# Side-chain preferences of a minibinder against a Bacillaceae DUF3231 protein

The target is a DUF3231 family protein from Bacillaceae, or possibly one domain of it: MGTIKPIKIGLKKSNPDRKLTAPEMGKLWATYIGNSMCNCILNYFLQHVEDQGIKKLVEHAKRLTEEFQSSVKEIFIKENIPIPHGFTEEDVNLGAPRLFADEFYVYYLKYAAKAGLSIYSIAIPLMYREDVRNFLTYCM

The starting design is a 63-residue minibinder: DRFFHVPHRAIRVVLFKKDEKALEEWGERFRSLYRRYMNGSEEEREKIIEEMEELIEEFDRNN

Predicted complex (target, then binder):
């Protein structure tokens, strides 16, 4: 179904449409920014988490956000597009007071995953480039 | 999910602080509500969520 897209005659077609479309750039940009924010939040959780099992879940989620950011960064570099600044530790107060018990971090991770699934599933049909669709599917 | 929206907004308040002293005072008020939420009945939780929302709106106005 996704593989029945028009025959890839781009080699013969000579349409240099390898450039990202505006929706694709916007979605990749938003993905980068959102994951950089999430990375900051997860670092904040790591400042306070005490349960070792929950800590491992937060660390795993943090690695995923970093992987997603790197994947978007690679696409932008290949396309010669400036990499967005995003959110870094310099933008946030990691020493902020603890608000929640460790169990909340599990709820946060579950909800963030569900929210991501919804956002990406809506965006994927609007993407024209196969590599962008594949990346968004992977983020799901 | 009502449970996620309010705490998520609270995280953004503390993470992007403007005034450390005000944030410490606000944080203690929010933690007190959170403890009551986690220990409360379903009926109590509904009321506490409204209090949390009001506390967040108060801080947002002062940003």
């Amino acid at each position: 179904m996704g593989t029945i897209k028009p025959i890839k005659i781009g080699l013969k077609k000579s349409n240099p449409d390898r450039k990202l479309t505006a929706p694709e750039m916007g979605k990749l940009w938003a993905t980068y920014i959102g994951n950089s924010m999430c990375n900051c939040i997860l670092n904040y959780f790591l400042q306070h988490v005490e349960d070792q099992g929950i800590k491992k879940l937060v660390e795993h989620a943090k690695r995923l956000t970093e992987e997603f950011q790197s994947s978007v960064k690679e696409i932008f570099i290949k396309e010669n597009i400036p990499i967005p600044h995003g959110f870094t530790e310099e933008d946030v107060n990691l020493g902020a007071p603890r608000l929640f018990a460790d169990e909340f971090y599990v709820y946060y991770l579950k909800y963030a995953a569900k929210a991501g699934l919804s956002i990406y599933s809506i965006a994927i049909p609007l993407m024209y480039r196969e590599d962008v669709r594949n990346f968004l599917t992977y983020c799901m | 999910d009502r449970f996620f929206h309010v705490p998520h907004r609270a995280i953004r308040v503390v993470l992007f602080k403007k005034d450390e002293k005000a944030l410490e005072e606000w944080g203690e008020r929010f933690r007190s509500l959170y403890r009551r939420y986690m220990n409360g009945s379903e009926e109590e939780r509904e009321k506490i969520i409204e209090e949390m929302e009001e506390l967040i709106e108060e801080f947002d106005r002062n940003n």

The site on the target has two parts. Its helices present a nonpolar, largely aromatic surface that includes Met37, Ile41, Tyr44, Phe45, Phe104, Tyr107, Tyr108 and Tyr111. Beside them runs a loop carrying Val92, Asn93 and the stretch from Ala96 to Ala101. Helix 1 of the binder lies across both parts, while helix 2 meets the loop between Pro97 and Phe100.

All structures and effects on binding described here are computed, coming from a model's assessment of predicted complexes and not from measurement. Each design adds one mutation to the template, meaning the best design so far, and is compared with it.

## The end of helix 1 and the face of helix 2

With L15Y, the modelled interface is essentially unchanged. Binder Leu15 rests against target Ile41, Tyr44 and Val92 and shares a main-chain hydrogen bond with Asn93. Tyrosine instead reaches target Cys40, Ile41, Phe87 and Asp91 and hydrogen-bonds to the backbone of Met37, while contacts near the binder's N terminus rearrange. The gains and losses appear to cancel, and the template keeps leucine.

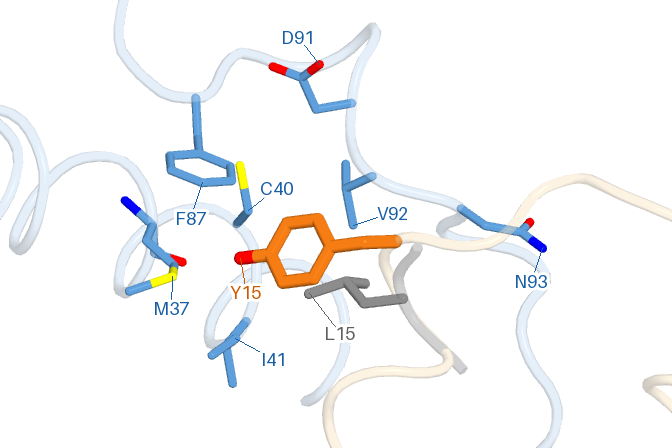
L15Y, with the old side chain in gray, the new one in orange, and target residues including Met37, Ile41, Phe87 and Asn93 in blue. Only one of the repeated predictions is pictured each time, with dashes for its possible hydrogen bonds; the description keeps to bonds found in a majority of the models.

F30L makes the modelled interface deteriorate. Phe30, on binder helix 2, covers target Leu99 and Phe100, and the leucine variant cannot be placed reliably on the target. Leucine is also nonpolar, so the ring's size or flat shape probably matters.

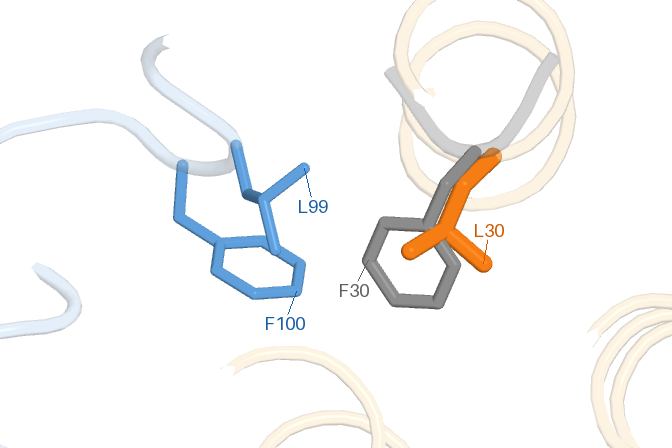
F30L beside target Leu99 and Phe100.

The modelled interface also deteriorates with L15Q. No dependable arrangement replaces the leucine's contacts with target Ile41, Tyr44 and Val92. Since tyrosine is tolerated, this patch seems to need a substantial nonpolar surface, which glutamine lacks.

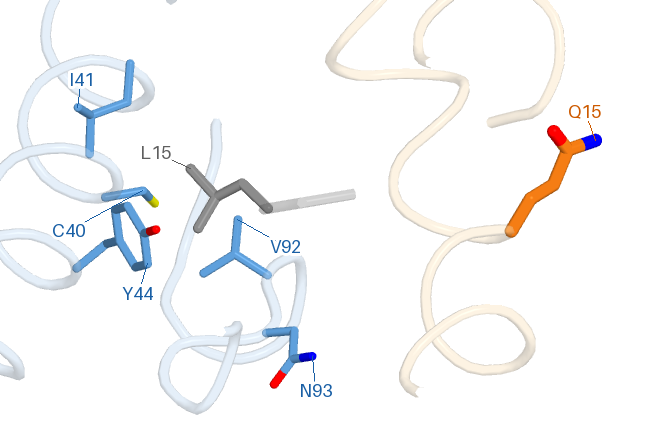
L15Q laid onto the template's pose, near target Ile41, Tyr44, Val92 and Asn93.

Under R31I, the modelled interface deteriorates. Arg31 of binder helix 2 lies along target Arg98 and Leu99 and hydrogen-bonds to the Arg98 backbone. The short, branched isoleucine side chain cannot make that bond, which may explain why the variant's position is uncertain.

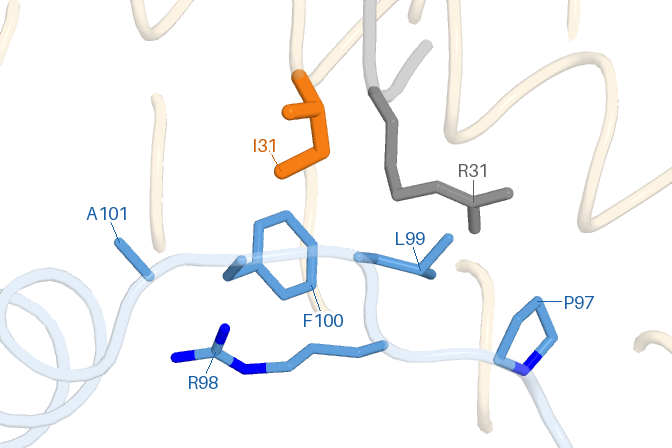
R31I beside the target loop from Pro97 to Ala101.

G27A improves the modelled interface. Gly27 of binder helix 2 only grazes target Leu99, whereas the alanine methyl group sits against Pro97. Alanine also favors a helix more than glycine does, so both packing and a steadier backbone may contribute. This design becomes the template.

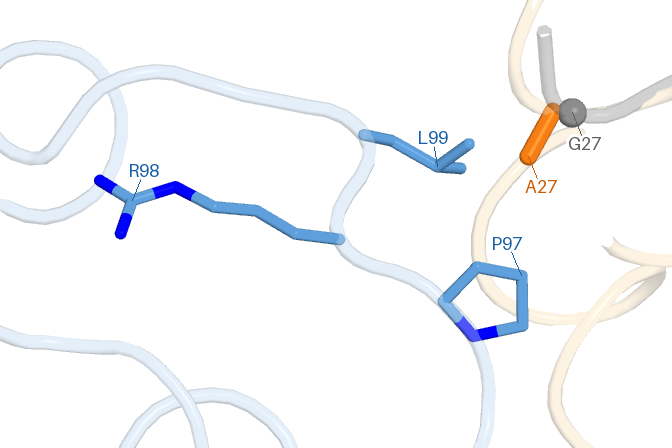
G27A with target Pro97, Arg98 and Leu99.

## Helix 1 against the target's helices

With I11Q, the modelled interface deteriorates sharply. Binder Ile11 nestles among target Ile41, Tyr44, Phe45 and Phe100, where the helical surface meets the loop. The glutamine variant has no well-defined placement, plausibly because burying an amide there costs hydrogen bonds to water that the pocket cannot replace.

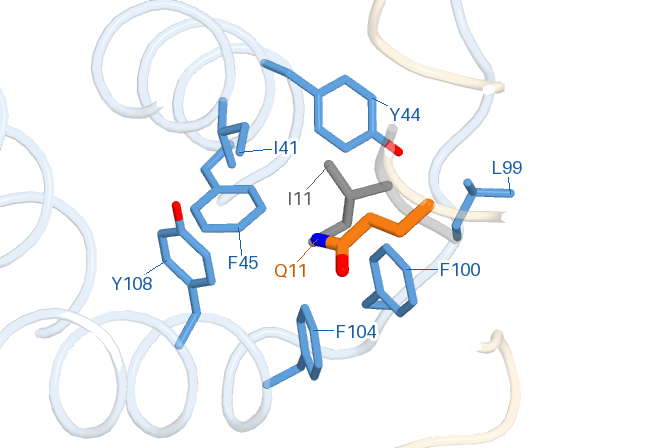
I11Q among target residues including Ile41, Tyr44, Phe45 and Phe100.

F16M likewise causes a large deterioration in the modelled interface. In the starting complex, binder Phe16 contacts target Met37, Phe87 and Val92; with methionine, the arrangement becomes uncertain. A flexible chain seems a poor substitute for the broad, rigid ring, although both are hydrophobic.

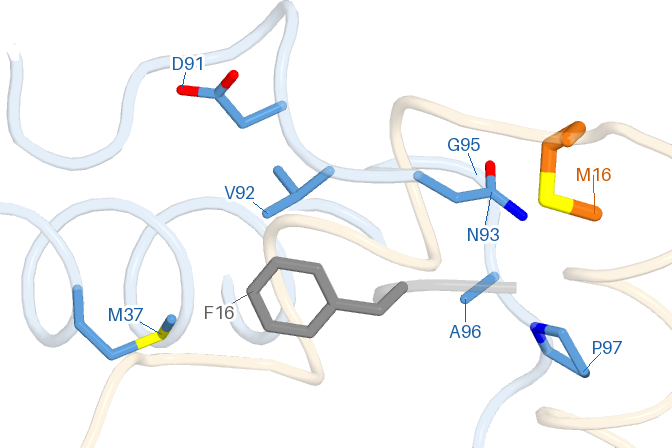
F16M laid onto the template's pose, near target Met37, Asp91, Val92 and Asn93.

F3I leaves the modelled interface about level. Binder Phe3 touches target Phe104 and Tyr107, while isoleucine finds no lasting contact. This ring therefore appears to contribute little, showing that a visible contact need not be an important one. The template retains Phe3.

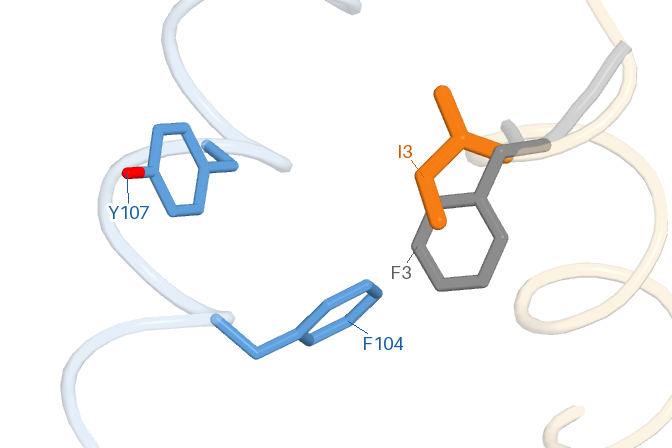
F3I beside target Phe104 and Tyr107.

## Around the target loop

The modelled interface deteriorates severely with R31D. Binder Arg31 supplies a bond to the target Arg98 backbone and contact with Leu99, and the aspartate variant yields no reliable complex. Aspartate is short and cannot donate that hydrogen bond, and its negative charge may sit badly near backbone carbonyls.

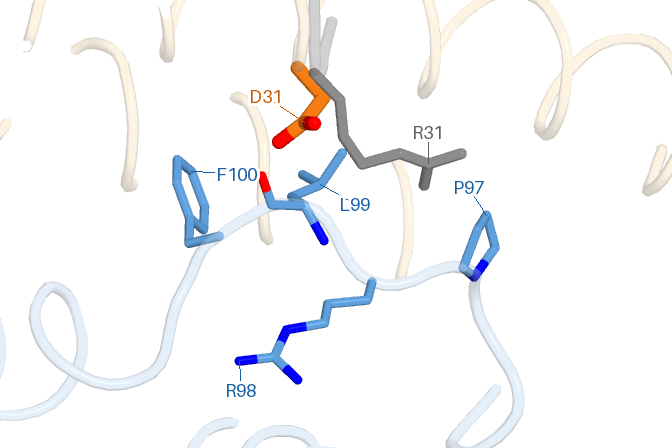
R31D beside target Pro97, Arg98, Leu99 and Phe100.

L23Y brings a steep deterioration of the modelled interface. Leu23 of binder helix 2 leans on target Pro97, whereas the tyrosine variant has no settled position. The longer, stiffer side chain may crowd the loop or disturb the binder's own packing.

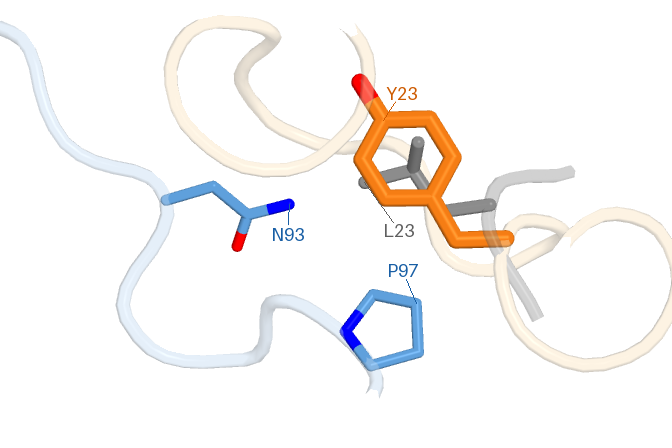
L23Y near target Asn93 and Pro97.

With A10Y, the modelled interface again deteriorates greatly. Ala10 of binder helix 1 only brushes target Leu99, and tyrosine leaves the docking unresolved. Light contact need not imply spare room, and a large ring probably does not fit here.

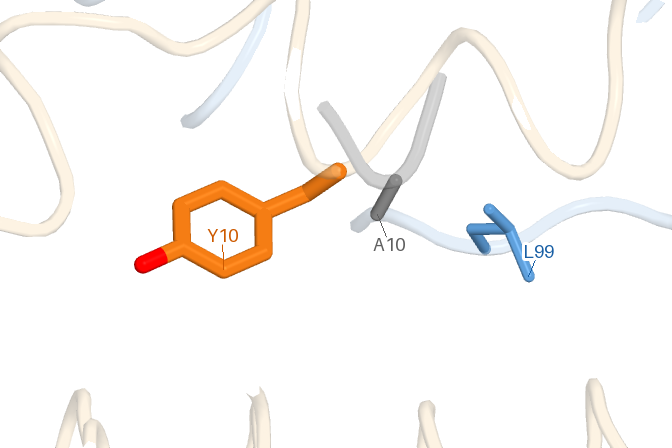
A10Y next to target Leu99.

R31W makes the modelled interface deteriorate. Tryptophan spreads over target Arg98, Leu99, Phe100 and Ala101, but loses the arginine's hydrogen bond to the Arg98 backbone. Taken with the isoleucine and aspartate designs, this suggests that the bond or the positive charge is worth more than broader packing.

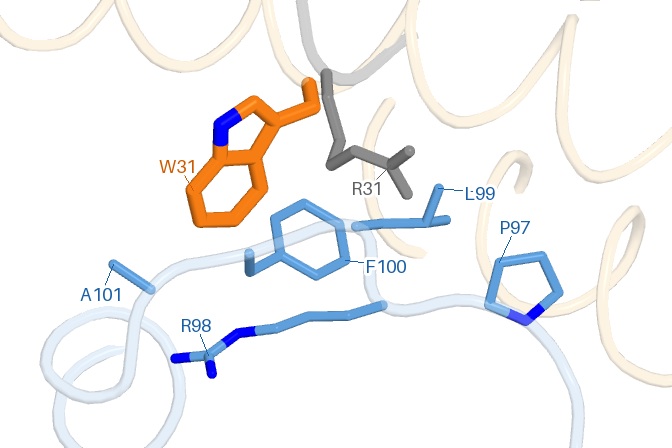
R31W along the target loop from Pro97 to Ala101.

A large deterioration of the modelled interface follows from F30R. The binder ring that covers target Leu99 and Phe100 gives way to a charged group, and no trustworthy complex emerges. Burying a charge against these nonpolar residues is likely to be costly.

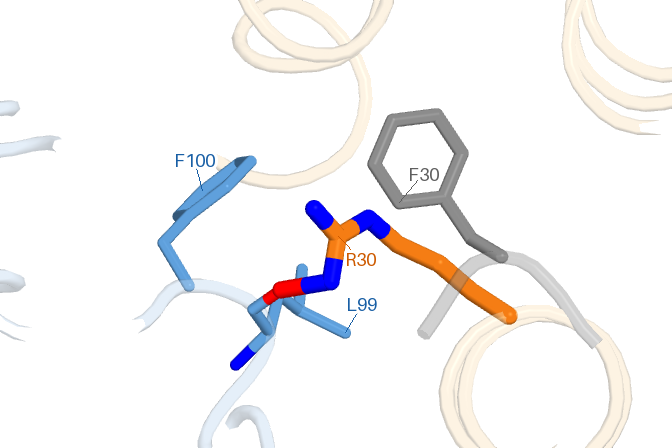
F30R facing target Leu99 and Phe100.

The modelled interface deteriorates strongly with V14E. Val14 of binder helix 1 sits against target Tyr44, Ala96 and Leu99, while the glutamate variant cannot be positioned with confidence. Its extra length, its charge or both may be unsuited to this close approach.

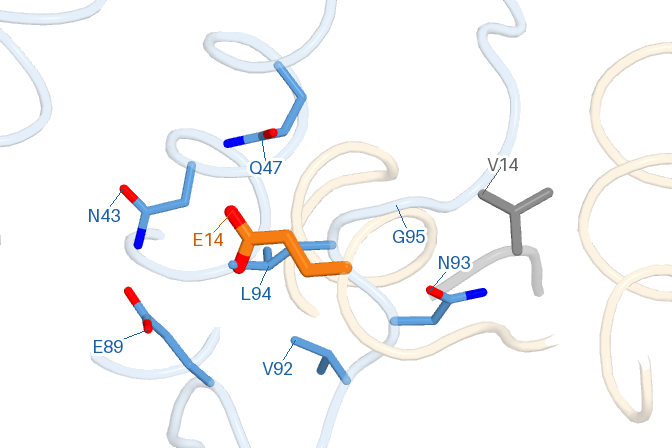
V14E laid onto the template's pose, with target residues including Asn43, Gln47, Glu89 and Asn93.

F30L, now made on the template carrying Ala27, causes the modelled interface to deteriorate sharply. Once more, removing the ring from target Leu99 and Phe100 leaves the placement in doubt. The nearby alanine apparently does not relieve the need for phenylalanine.

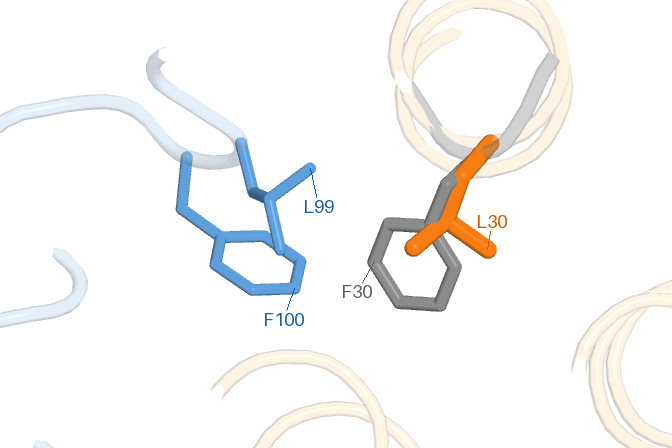
F30L with target Leu99 and Phe100.

With W26F, the modelled interface improves greatly. Both rings contact target Leu99 from binder helix 2. Elsewhere, binder Glu24 gains contact with target Pro97, and binder Val14 loses contact with target Tyr44. These shifts do not explain so large a gain, though the smaller ring may let the helices seat better around the loop. Phe26 joins Ala27 in the template.

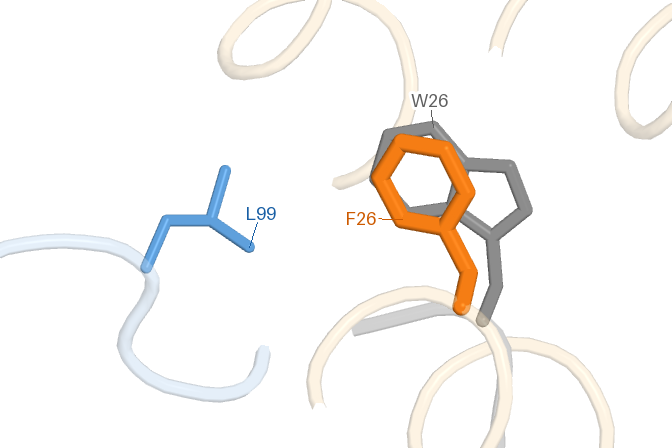
W26F beside target Leu99.

## The binder's connecting loop and helix 1

K18R makes no appreciable difference to the modelled interface. Lys18, in the loop after binder helix 1, has no persistent target contact, whereas arginine hydrogen-bonds to the backbone of target Val92 and touches Asn93. At the rim, competition from water may leave such a bond with little net value. The template keeps lysine.

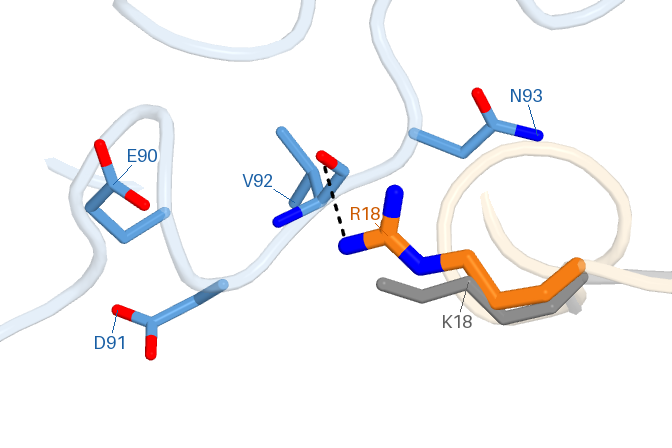
K18R near target Glu90, Asp91, Val92 and Asn93.

P7S improves the modelled interface. Serine contacts target Phe100 and Phe104, just as proline does, but the surroundings adjust. The backbone of binder Phe4 gains a hydrogen bond to target Tyr107, and binder Ile11 and Val14 reach target Phe104 and Tyr44, respectively. Binder Leu23 and Glu24 lose contact with target Pro97. Proline lacks the amide hydrogen used in helical bonding, so its removal may let helix 1 lie more favorably. Ser7 is carried forward.

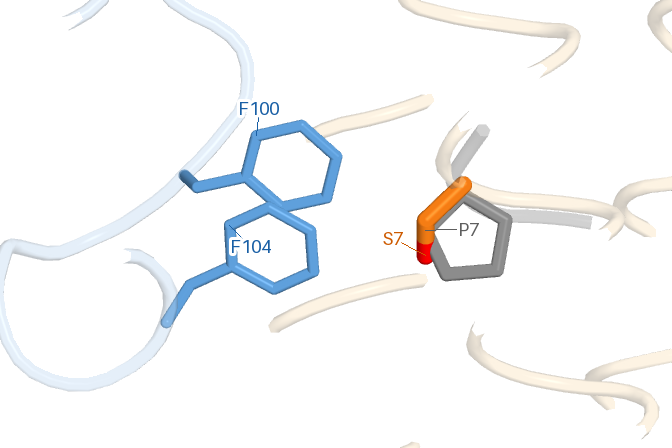
P7S against target Phe100 and Phe104.

Under V14S, the modelled interface holds roughly steady. Binder Val14 contacts target Tyr44, Ala96, Pro97 and Leu99, and its backbone bonds to Asn93; serine only skims Asn93, Ala96 and Leu99. Binder Arg12 and Leu23 pick up target Met37 and Pro97, respectively, while binder Phe16 and Tyr34 lose target Asp91 and Phe104. Small adjustments seem able to accommodate a compact, neutral residue, unlike glutamate on the earlier template. Valine is retained.

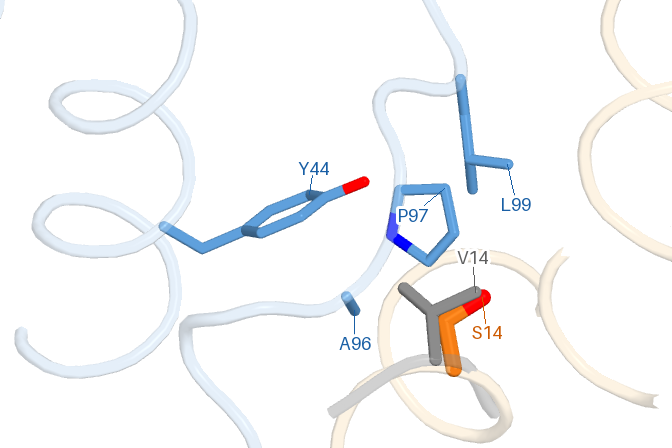
V14S among target Tyr44, Ala96, Pro97 and Leu99.

## The interface as a whole

The best design overall is P7S+W26F+G27A, whose modelled interface is confidently predicted and greatly improved over the start: DRFFHVSHRAIRVVLFKKDEKALEEFAERFRSLYRRYMNGSEEEREKIIEEMEELIEEFDRNN

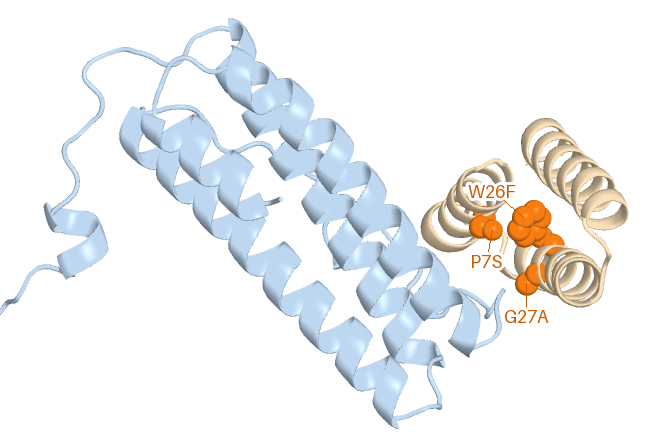
The final complex, with the target in pale blue, the binder in pale orange, and the side chains changed by P7S+W26F+G27A as orange spheres.

On binder helix 1, the predictions favor a well-fitted nonpolar face. Ile11 fills the patch around target Ile41, Tyr44, Phe45 and Phe100, and the Phe16 ring covers target Met37, Phe87 and Val92. Binder position 15 accepts leucine or tyrosine, while position 14 suits a small, uncharged residue. Hydrogen bonds from the backbone of binder Val14, Leu15 and Lys17 to target Asn93 accompany this packing. Serine is preferred to proline at binder position 7, whereas positions 3 and 18 are indifferent to the mutations tried.

On binder helix 2, the predictions favor a close match to the target loop. This means phenylalanine at positions 26 and 30 against target Leu99, alanine at 27 against target Pro97, and arginine at 31 bonding to the target Arg98 backbone.

For predicted binding, the binder mutations to avoid are glutamine at 11 or 15, glutamate at 14, arginine at 30, bulky tyrosine at 10 or 23, and replacement of Arg31. Hydrophobicity alone does not appear sufficient, since methionine cannot stand in for Phe16, nor leucine for Phe30.